# Designing a minibinder against the Bc2l-C N-terminal domain

Target, a Bc2l-C N-terminal domain-containing protein from Pseudomonadota: MATVFASIDPHALPLQTSSQNYVDIPGLALNISEFSNSPGLTALITLNVPAPYASGNNFPGGNFIITTNLGEQLAFGVFTYSNKSPEAYGRMPLTLIAGYSLASNVSIIKAQWSNIRGSTVHIDSYAAISAVIQNGNLV

Starting binder, 64 residues: SLKEQLMMADDILENQIKTSKNIKNKPELQNELDKDFDELMDDEDLTEEDIMKFVEKYLAIIQQ

In silico complex, binder last:
């Protein structure tokens, strides 16, 4: 059993994106190349973004995925505000969990994000992605 | 509410467009999606049928 872990500490600079396309969240990538092509290994993946928010004037929100360097979407999550132009941005905690068989030629598991409806999505606090690598099949 | 259902439908369709391998004009399609969403959100007589037609339109495009 092995654990890989990556986190962001935006104390120096907050992260944000207005991209309509999924782009990497800086710092939220796991190098799993040593487990590539390993039939019988399974990754249990957790993305935790405890305090994201989105700004905008058209029901702002943000899309989040767990993906691989092969472009496989393993998990998807979203938050949106129910007000068109929120005057205050409550934090919208988000956790994604995925299981992944390591029988493929995957070397990177990572988090990506994108905007919704022209919004800007923000992470200005702790966030992390982790994987527990273990023997066995997904249950 | 119907407006919450429409927002969820839009959120899901945006993800499907962004992850599709078959769509050549993703920015143009997303702009069209946003325009249709804005029209439906401003509609005082929004119905479940309107939301279903919206979803069916974009699912058909995504599957091509």
């Amino acid at each position: 059993m092995a654990t890989v872990f990556a986190s962001i500490d935006p104390h120096a600079l907050p992260l944000q994106t207005s991209s309509q396309n999924y782009v990497d969240i800086p710092g939220l990538a796991l190098n799993i190349s040593e487990f590539s092509n390993s039939p019988g290994l399974t990754a249990l993946i957790t993305l935790n973004v405890p305090a994201p928010y989105a700004s905008g004037n058209n029901f702002p929100g943000g899309n989040f995925i767990i993906t691989t360097n092969l472009g496989e979407q393993l998990a998807f999550g979203v938050f949106t505000y129910s007000n068109k132009s929120p005057e205050a941005y409550g934090r919208m905690p988000l956790t994604l969990i995925a299981g992944y068989s390591l029988a493929s030629n995957v070397s990177i598991i990572k988090a990506q994000w994108s905007n919704i409806r022209g919004s800007t999505v923000h992470i200005d606090s702790y966030a992390a992605i982790s994987a527990v690598i273990q023997n066995g099949n997904l249950v | 509410s119907l407006k919450e259902q429409l927002m969820m439908a839009d959120d899901i369709l945006e993800n499907q467009i962004k992850t599709s391998k078959n769509i050549k004009n993703k920015p143009e399609l997303q702009n069209e999606l946003d325009k249709d969403f804005d029209e439906l959100m401003d509609d005082e007589d929004l119905t479940e049928e309107d939301i279903m037609k919206f979803v069916e339109k974009y699912l058909a495009i995504i599957q091509q």

The site on the target combines strand residues, including Phe76, Val78 and Ser114, with loop residues, including Gln20, Tyr22, Phe59, Ile116 and Arg117. The binder meets it with helices 1 and 2. All structures and binding effects here are computed, and would need experiments to confirm them.

Each mutant is built on and compared with the reference, meaning the best design so far, initially the starting binder. Substitutions are always in the binder.

## The Phe59, Ile116 and Arg117 patch

F37E makes computed binding go down sharply. In helix 2, Phe37 packs against target Phe59 and Arg117, whereas the mutant cannot be placed reliably on the target. A glutamate might seem a natural partner for arginine, but the aromatic surface probably matters more here.

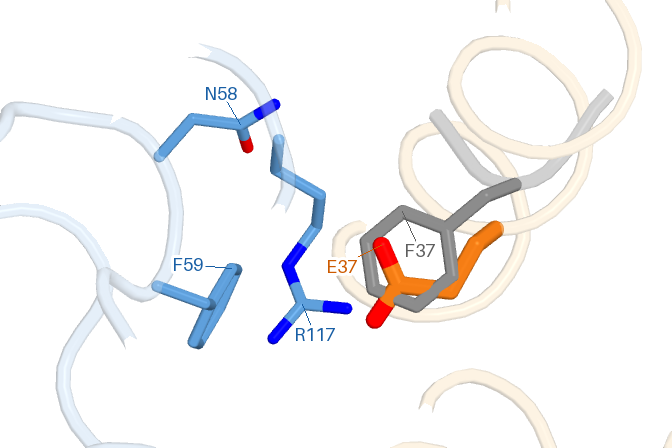
F37E near target Asn58, Phe59 and Arg117, with the old side chain in gray, the new one in orange and target residues in blue. In every panel, a dashed line is a polar contact in that particular model; the discussion ignores those that don't recur across predictions.

E14A leaves predicted binding essentially unchanged. Glu14, in helix 1, rests on target Ile116, while alanine makes no lasting contact. Elsewhere, binder Gln30 and Asn31 reach target Gln20 as binder Lys18 stops packing on it. The glutamate seems dispensable.

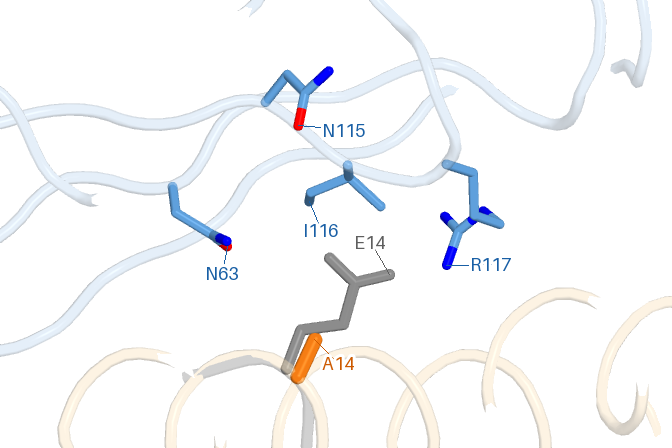
E14A with target Asn63, Asn115, Ile116 and Arg117.

With E14W, predicted binding is greatly reduced. The packing against target Ile116 gives way to a complex too uncertain to interpret. The indole may simply be too large for this space.

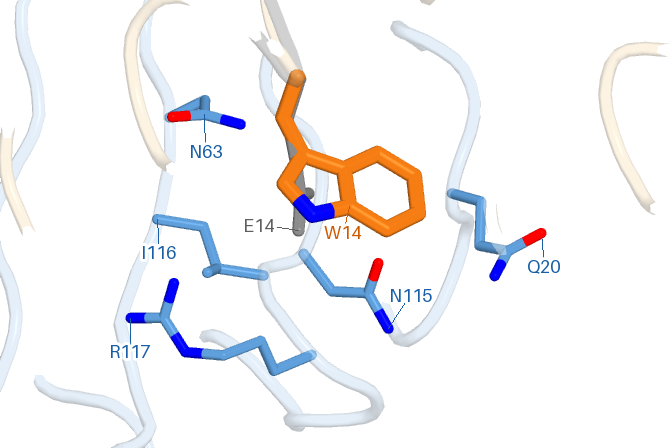
E14W with target Gln20, Asn115, Ile116 and Arg117.

## Tyr22 and the Gln20 loop

The N15H mutant is expected to be a stronger binder and becomes the reference. Like the asparagine, this helix 1 histidine hydrogen-bonds to target Tyr22 and packs on Tyr22 and Phe76, though the bond to target Gln73 is lost. A flat imidazole plausibly fits these aromatic neighbours better than a small amide while still offering a polar group.

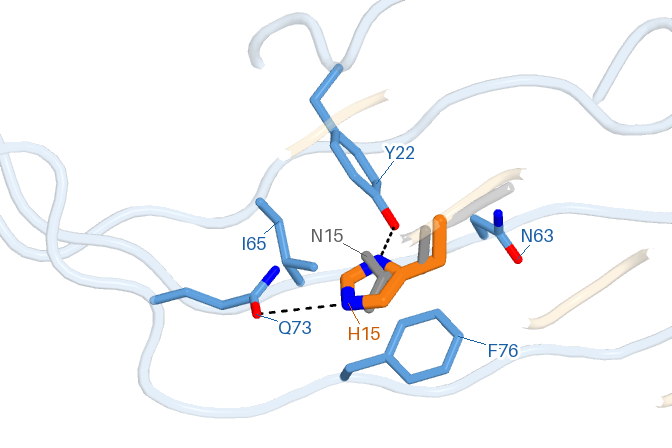
N15H with target Tyr22, Gln73 and Phe76.

P27I improves predicted binding and is carried forward. Pro27, in helix 2, only grazes target Gln20, but isoleucine packs against it. Binder Gln30 and Asn31 also gain hydrogen bonds to that glutamine, and binder Asp34 settles on target Arg117, although binder Lys18 loses its bond to target Ser114. The benefit may come from both the added packing and a better-seated helix.

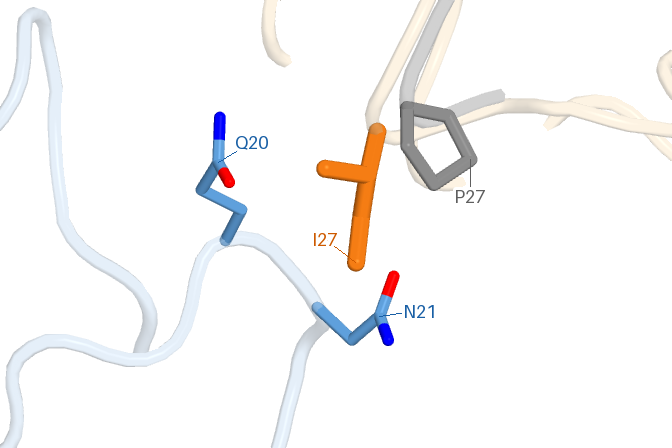
P27I beside target Gln20 and Asn21.

After T19I, computed binding stays about level, so the reference stands. Threonine and isoleucine at this helix 1 position both lie against target Tyr22 and Gln73, suggesting that either branched side chain will do.

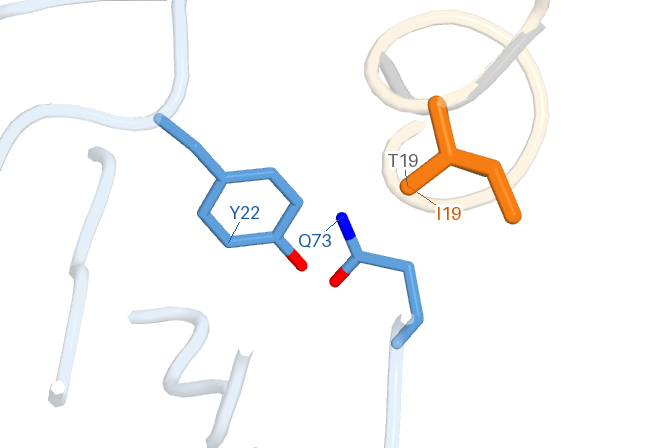
T19I against target Tyr22 and Gln73.

D11N+I27T+N31L reduces predicted binding. In helix 1, Asn11 keeps the packing on target Val78 and adds Ile116, but trades the salt bridge to target Arg117 for a hydrogen bond. In helix 2, Thr27 hardly reaches target Gln20, and Leu31 cannot hydrogen-bond to it as the asparagine does. The contacts of binder Gln30 with the Gln20 backbone and binder Asp34 with Arg117 also go. Any of the three substitutions could be responsible.

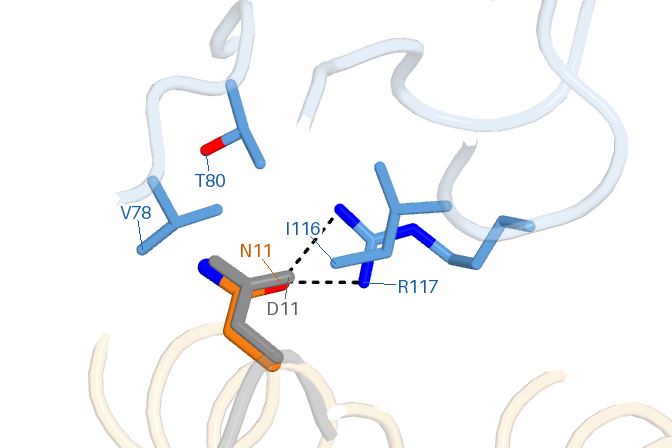
D11N with target Val78, Thr80, Ile116 and Arg117.

## Along helices 1 and 2

Computed binding goes up with M7I+T19I+E28A, and all three enter the reference. In helix 1, Ile7 keeps methionine's packing on target Phe59 and adds Thr80, while Ile19 touches the same residues as threonine. Position 28, in helix 2, has no persistent target contact before or after. Binder Lys18 regains its bond to target Ser114. Since T19I is neutral alone, the extra packing at position 7 is a tempting explanation, but its effect is not isolated.

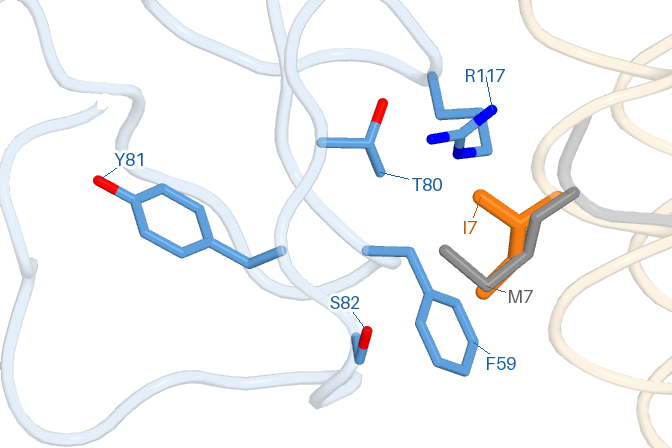
M7I with target Phe59, Thr80 and Arg117.

The reversion H15N is expected to give a weaker binder. Asparagine retains the hydrogen bond to target Tyr22 and the contact with Phe76, but here lacks histidine's packing on Tyr22. Binder Glu14 and Lys18 lose bonds to the target's Arg117 backbone and Ser114 respectively, though Lys18 gains one to the Gln20 backbone. Histidine is thus favored in two backgrounds, probably for its ring.

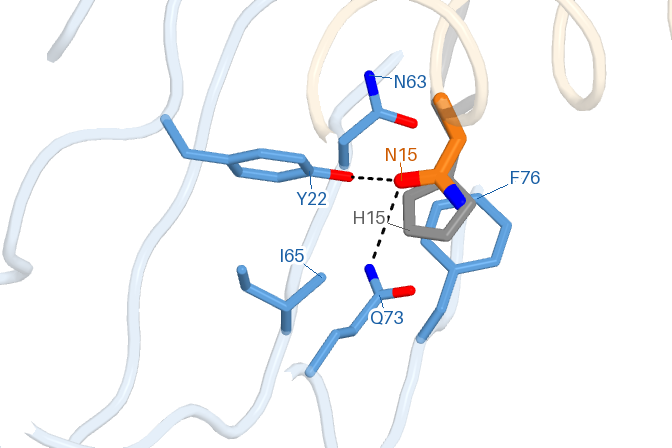
H15N with target Tyr22, Gln73 and Phe76.

Q30R lowers computed binding. The helix 2 arginine still packs on and hydrogen-bonds to target Gln20, but no longer through that residue's backbone. Binder Ile27 and Asn31 lose their hold on Gln20, and binder Ile19 leaves target Gln73. The longer side chain appears to unsettle its neighbours.

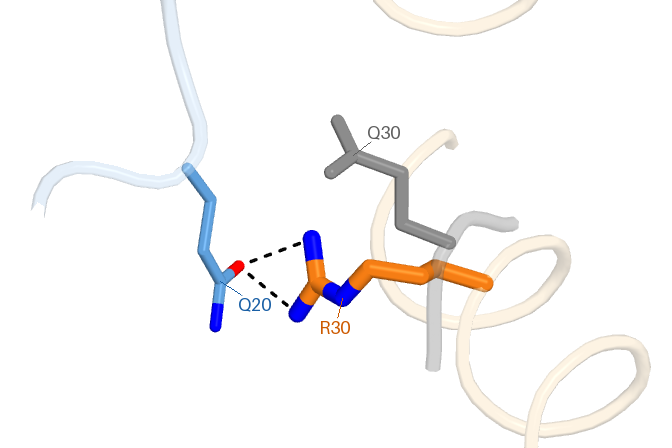
Q30R beside target Gln20.

For D10F+E14P+I27V, predicted binding falls steeply. Phe10, in helix 1, gives up the salt bridge to target Arg117. Pro14 loses the bond to that arginine's backbone and only skims target Ile116, while Val27 falls short of target Gln20. Other contacts shift too, including a new one between binder Ile12 and target Phe76. Proline also tends to distort a helix from within, but the damage cannot be assigned to one substitution.

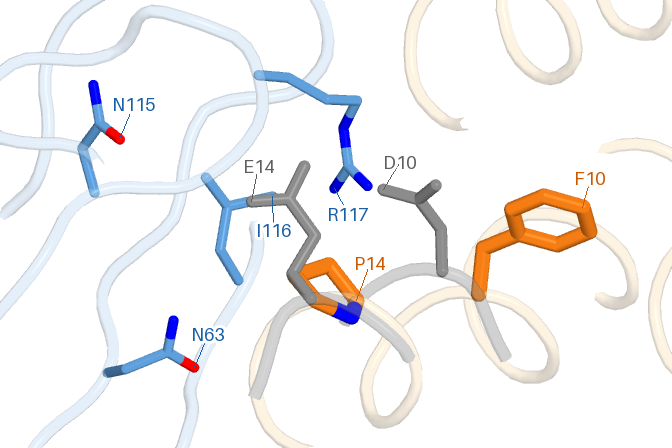
E14P and D10F with target Asn115, Ile116 and Arg117.

Q5M makes no appreciable difference to predicted binding and is not kept. Neither side chain at this helix 1 position steadily touches the target, which probably explains the indifference.

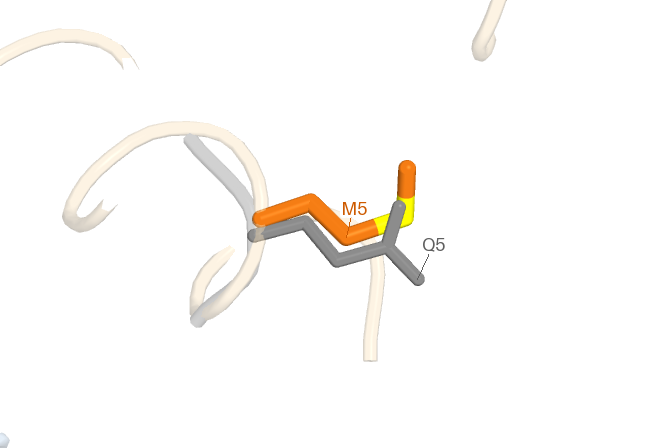
Q5M, with no target residue close enough to be drawn.

## The Ser114 to Arg117 stretch and the Phe59 loop

E14L raises computed binding, giving a new reference. Leucine keeps the packing on target Ile116 and forgoes glutamate's hydrogen bond to the target's Arg117 backbone. A medium-sized aliphatic side chain likely suits the hydrophobic Ile116, supplying contact that alanine lacks without tryptophan's bulk.

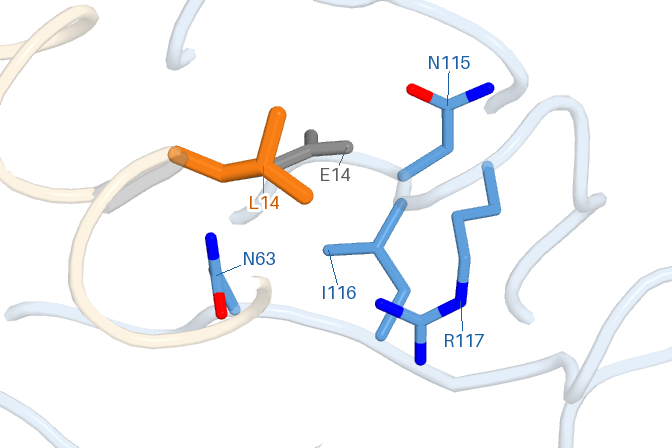
E14L with target Asn63, Asn115, Ile116 and Arg117.

D10E+D11V+D38E is expected to be a weaker binder. Glu10 preserves the salt bridge to target Arg117 and adds packing there. In helix 2, Glu38 swaps a hydrogen bond to target Asn58 for packing and gains a salt bridge to target Lys84. Val11 still touches target Val78 but loses both the Arg117 salt bridge and a bond to target Thr80, which binder Ile7 also leaves. Losing Asp11 is a plausible cause, consistent with the D11N-containing mutant, though neither tests it alone.

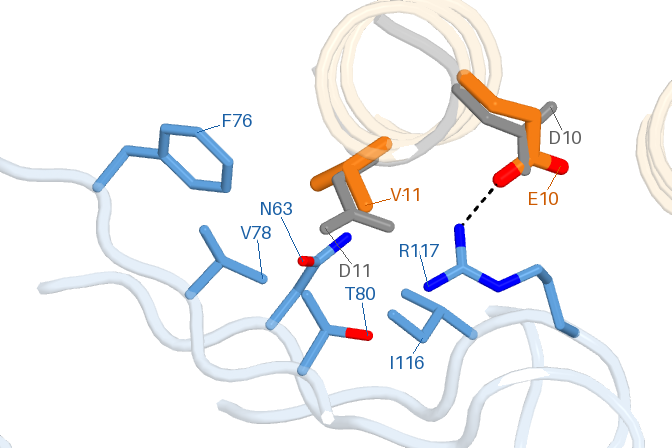
D11V and D10E with target Phe76, Val78, Thr80 and Arg117.

Predicted binding is much reduced by K18R. Lys18, in helix 1, packs on target Tyr22 and Ser114 and hydrogen-bonds to Ser114 and the Asn115 backbone. Arginine keeps all of this and adds contacts with target Gln20 and Asn115, while binder Asn31 and Asp34 lose theirs with Gln20 and Arg117. The bulkier group may displace helix 2, but the contacts do not explain so large a drop.

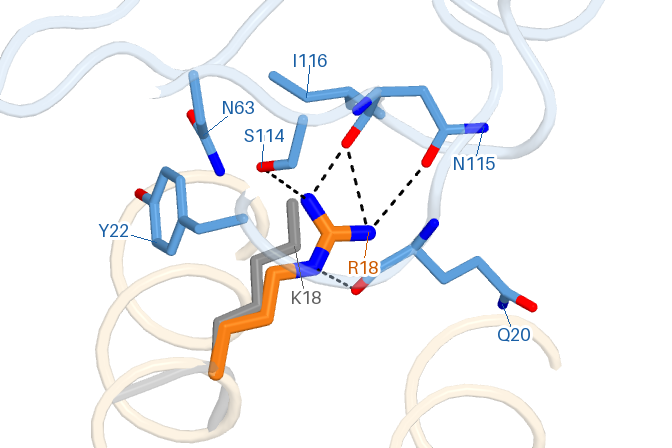
K18R with target Gln20, Tyr22, Ser114 and Asn115.

With M41K, computed binding goes down. Both side chains at this helix 2 position pack on target Phe59, but the lysine also lies against target Lys84. Repulsion between the positive charges is the likely cost.

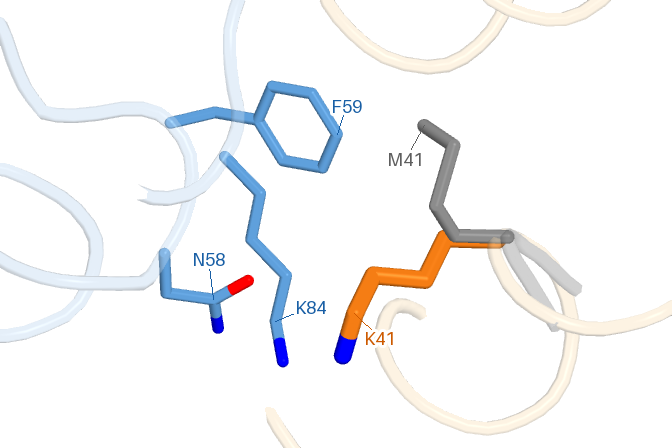
M41K with target Asn58, Phe59 and Lys84.

L14Y is expected to bind far more weakly. Tyrosine keeps leucine's contact with target Ile116, and also packs on target Arg117 and bonds to its backbone, while binder Asp34 loses touch with that arginine. The added contacts do not account for the result, but together with tryptophan it suggests that large aromatics fit poorly here.

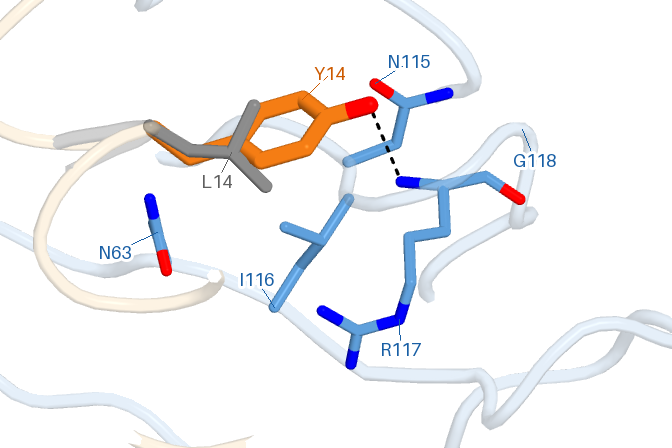
L14Y with target Asn115, Ile116, Arg117 and Gly118.

## What the target wants from a binder

The best design carries M7I+E14L+N15H+T19I+P27I+E28A. Its predicted binding is greatly improved over the start, and its interface is modelled with confidence.

Final binder: SLKEQLIMADDILLHQIKISKNIKNKIALQNELDKDFDELMDDEDLTEEDIMKFVEKYLAIIQQ

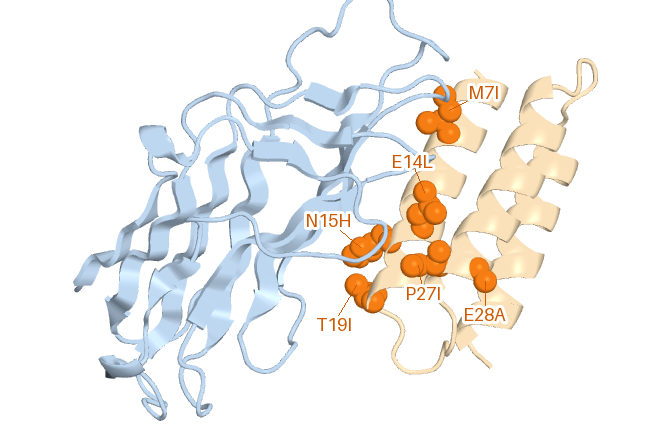
The whole final complex, with the target in pale blue, the binder in pale orange and side chains that differ from the start as orange spheres.

On helix 1, the predictions favor leucine at position 14 against target Ile116, histidine at 15 against target Tyr22 and Phe76, and lysine at 18 beside target Ser114 and Asn115. Binder Asp10 and Asp11 pair with target Arg117 and seem worth keeping, though they are only changed in combinations. Position 19 accepts threonine or isoleucine.

On helix 2, the predictions favor isoleucine at 27 and glutamine at 30 against target Gln20, with binder Asn31 adding a hydrogen bond. Target Phe59 is best served by nonpolar partners, here binder Phe37 and Met41 along with Ile7 from helix 1.

The predictions argue against large aromatics at binder position 14, arginine at 18 or 30, glutamate at 37, and a positive charge at 41 near target Lys84. Proline within helix 1 is also suspect. Extra contacts do not guarantee better computed binding, and side chains that fit without disturbing their neighbours appear to do best.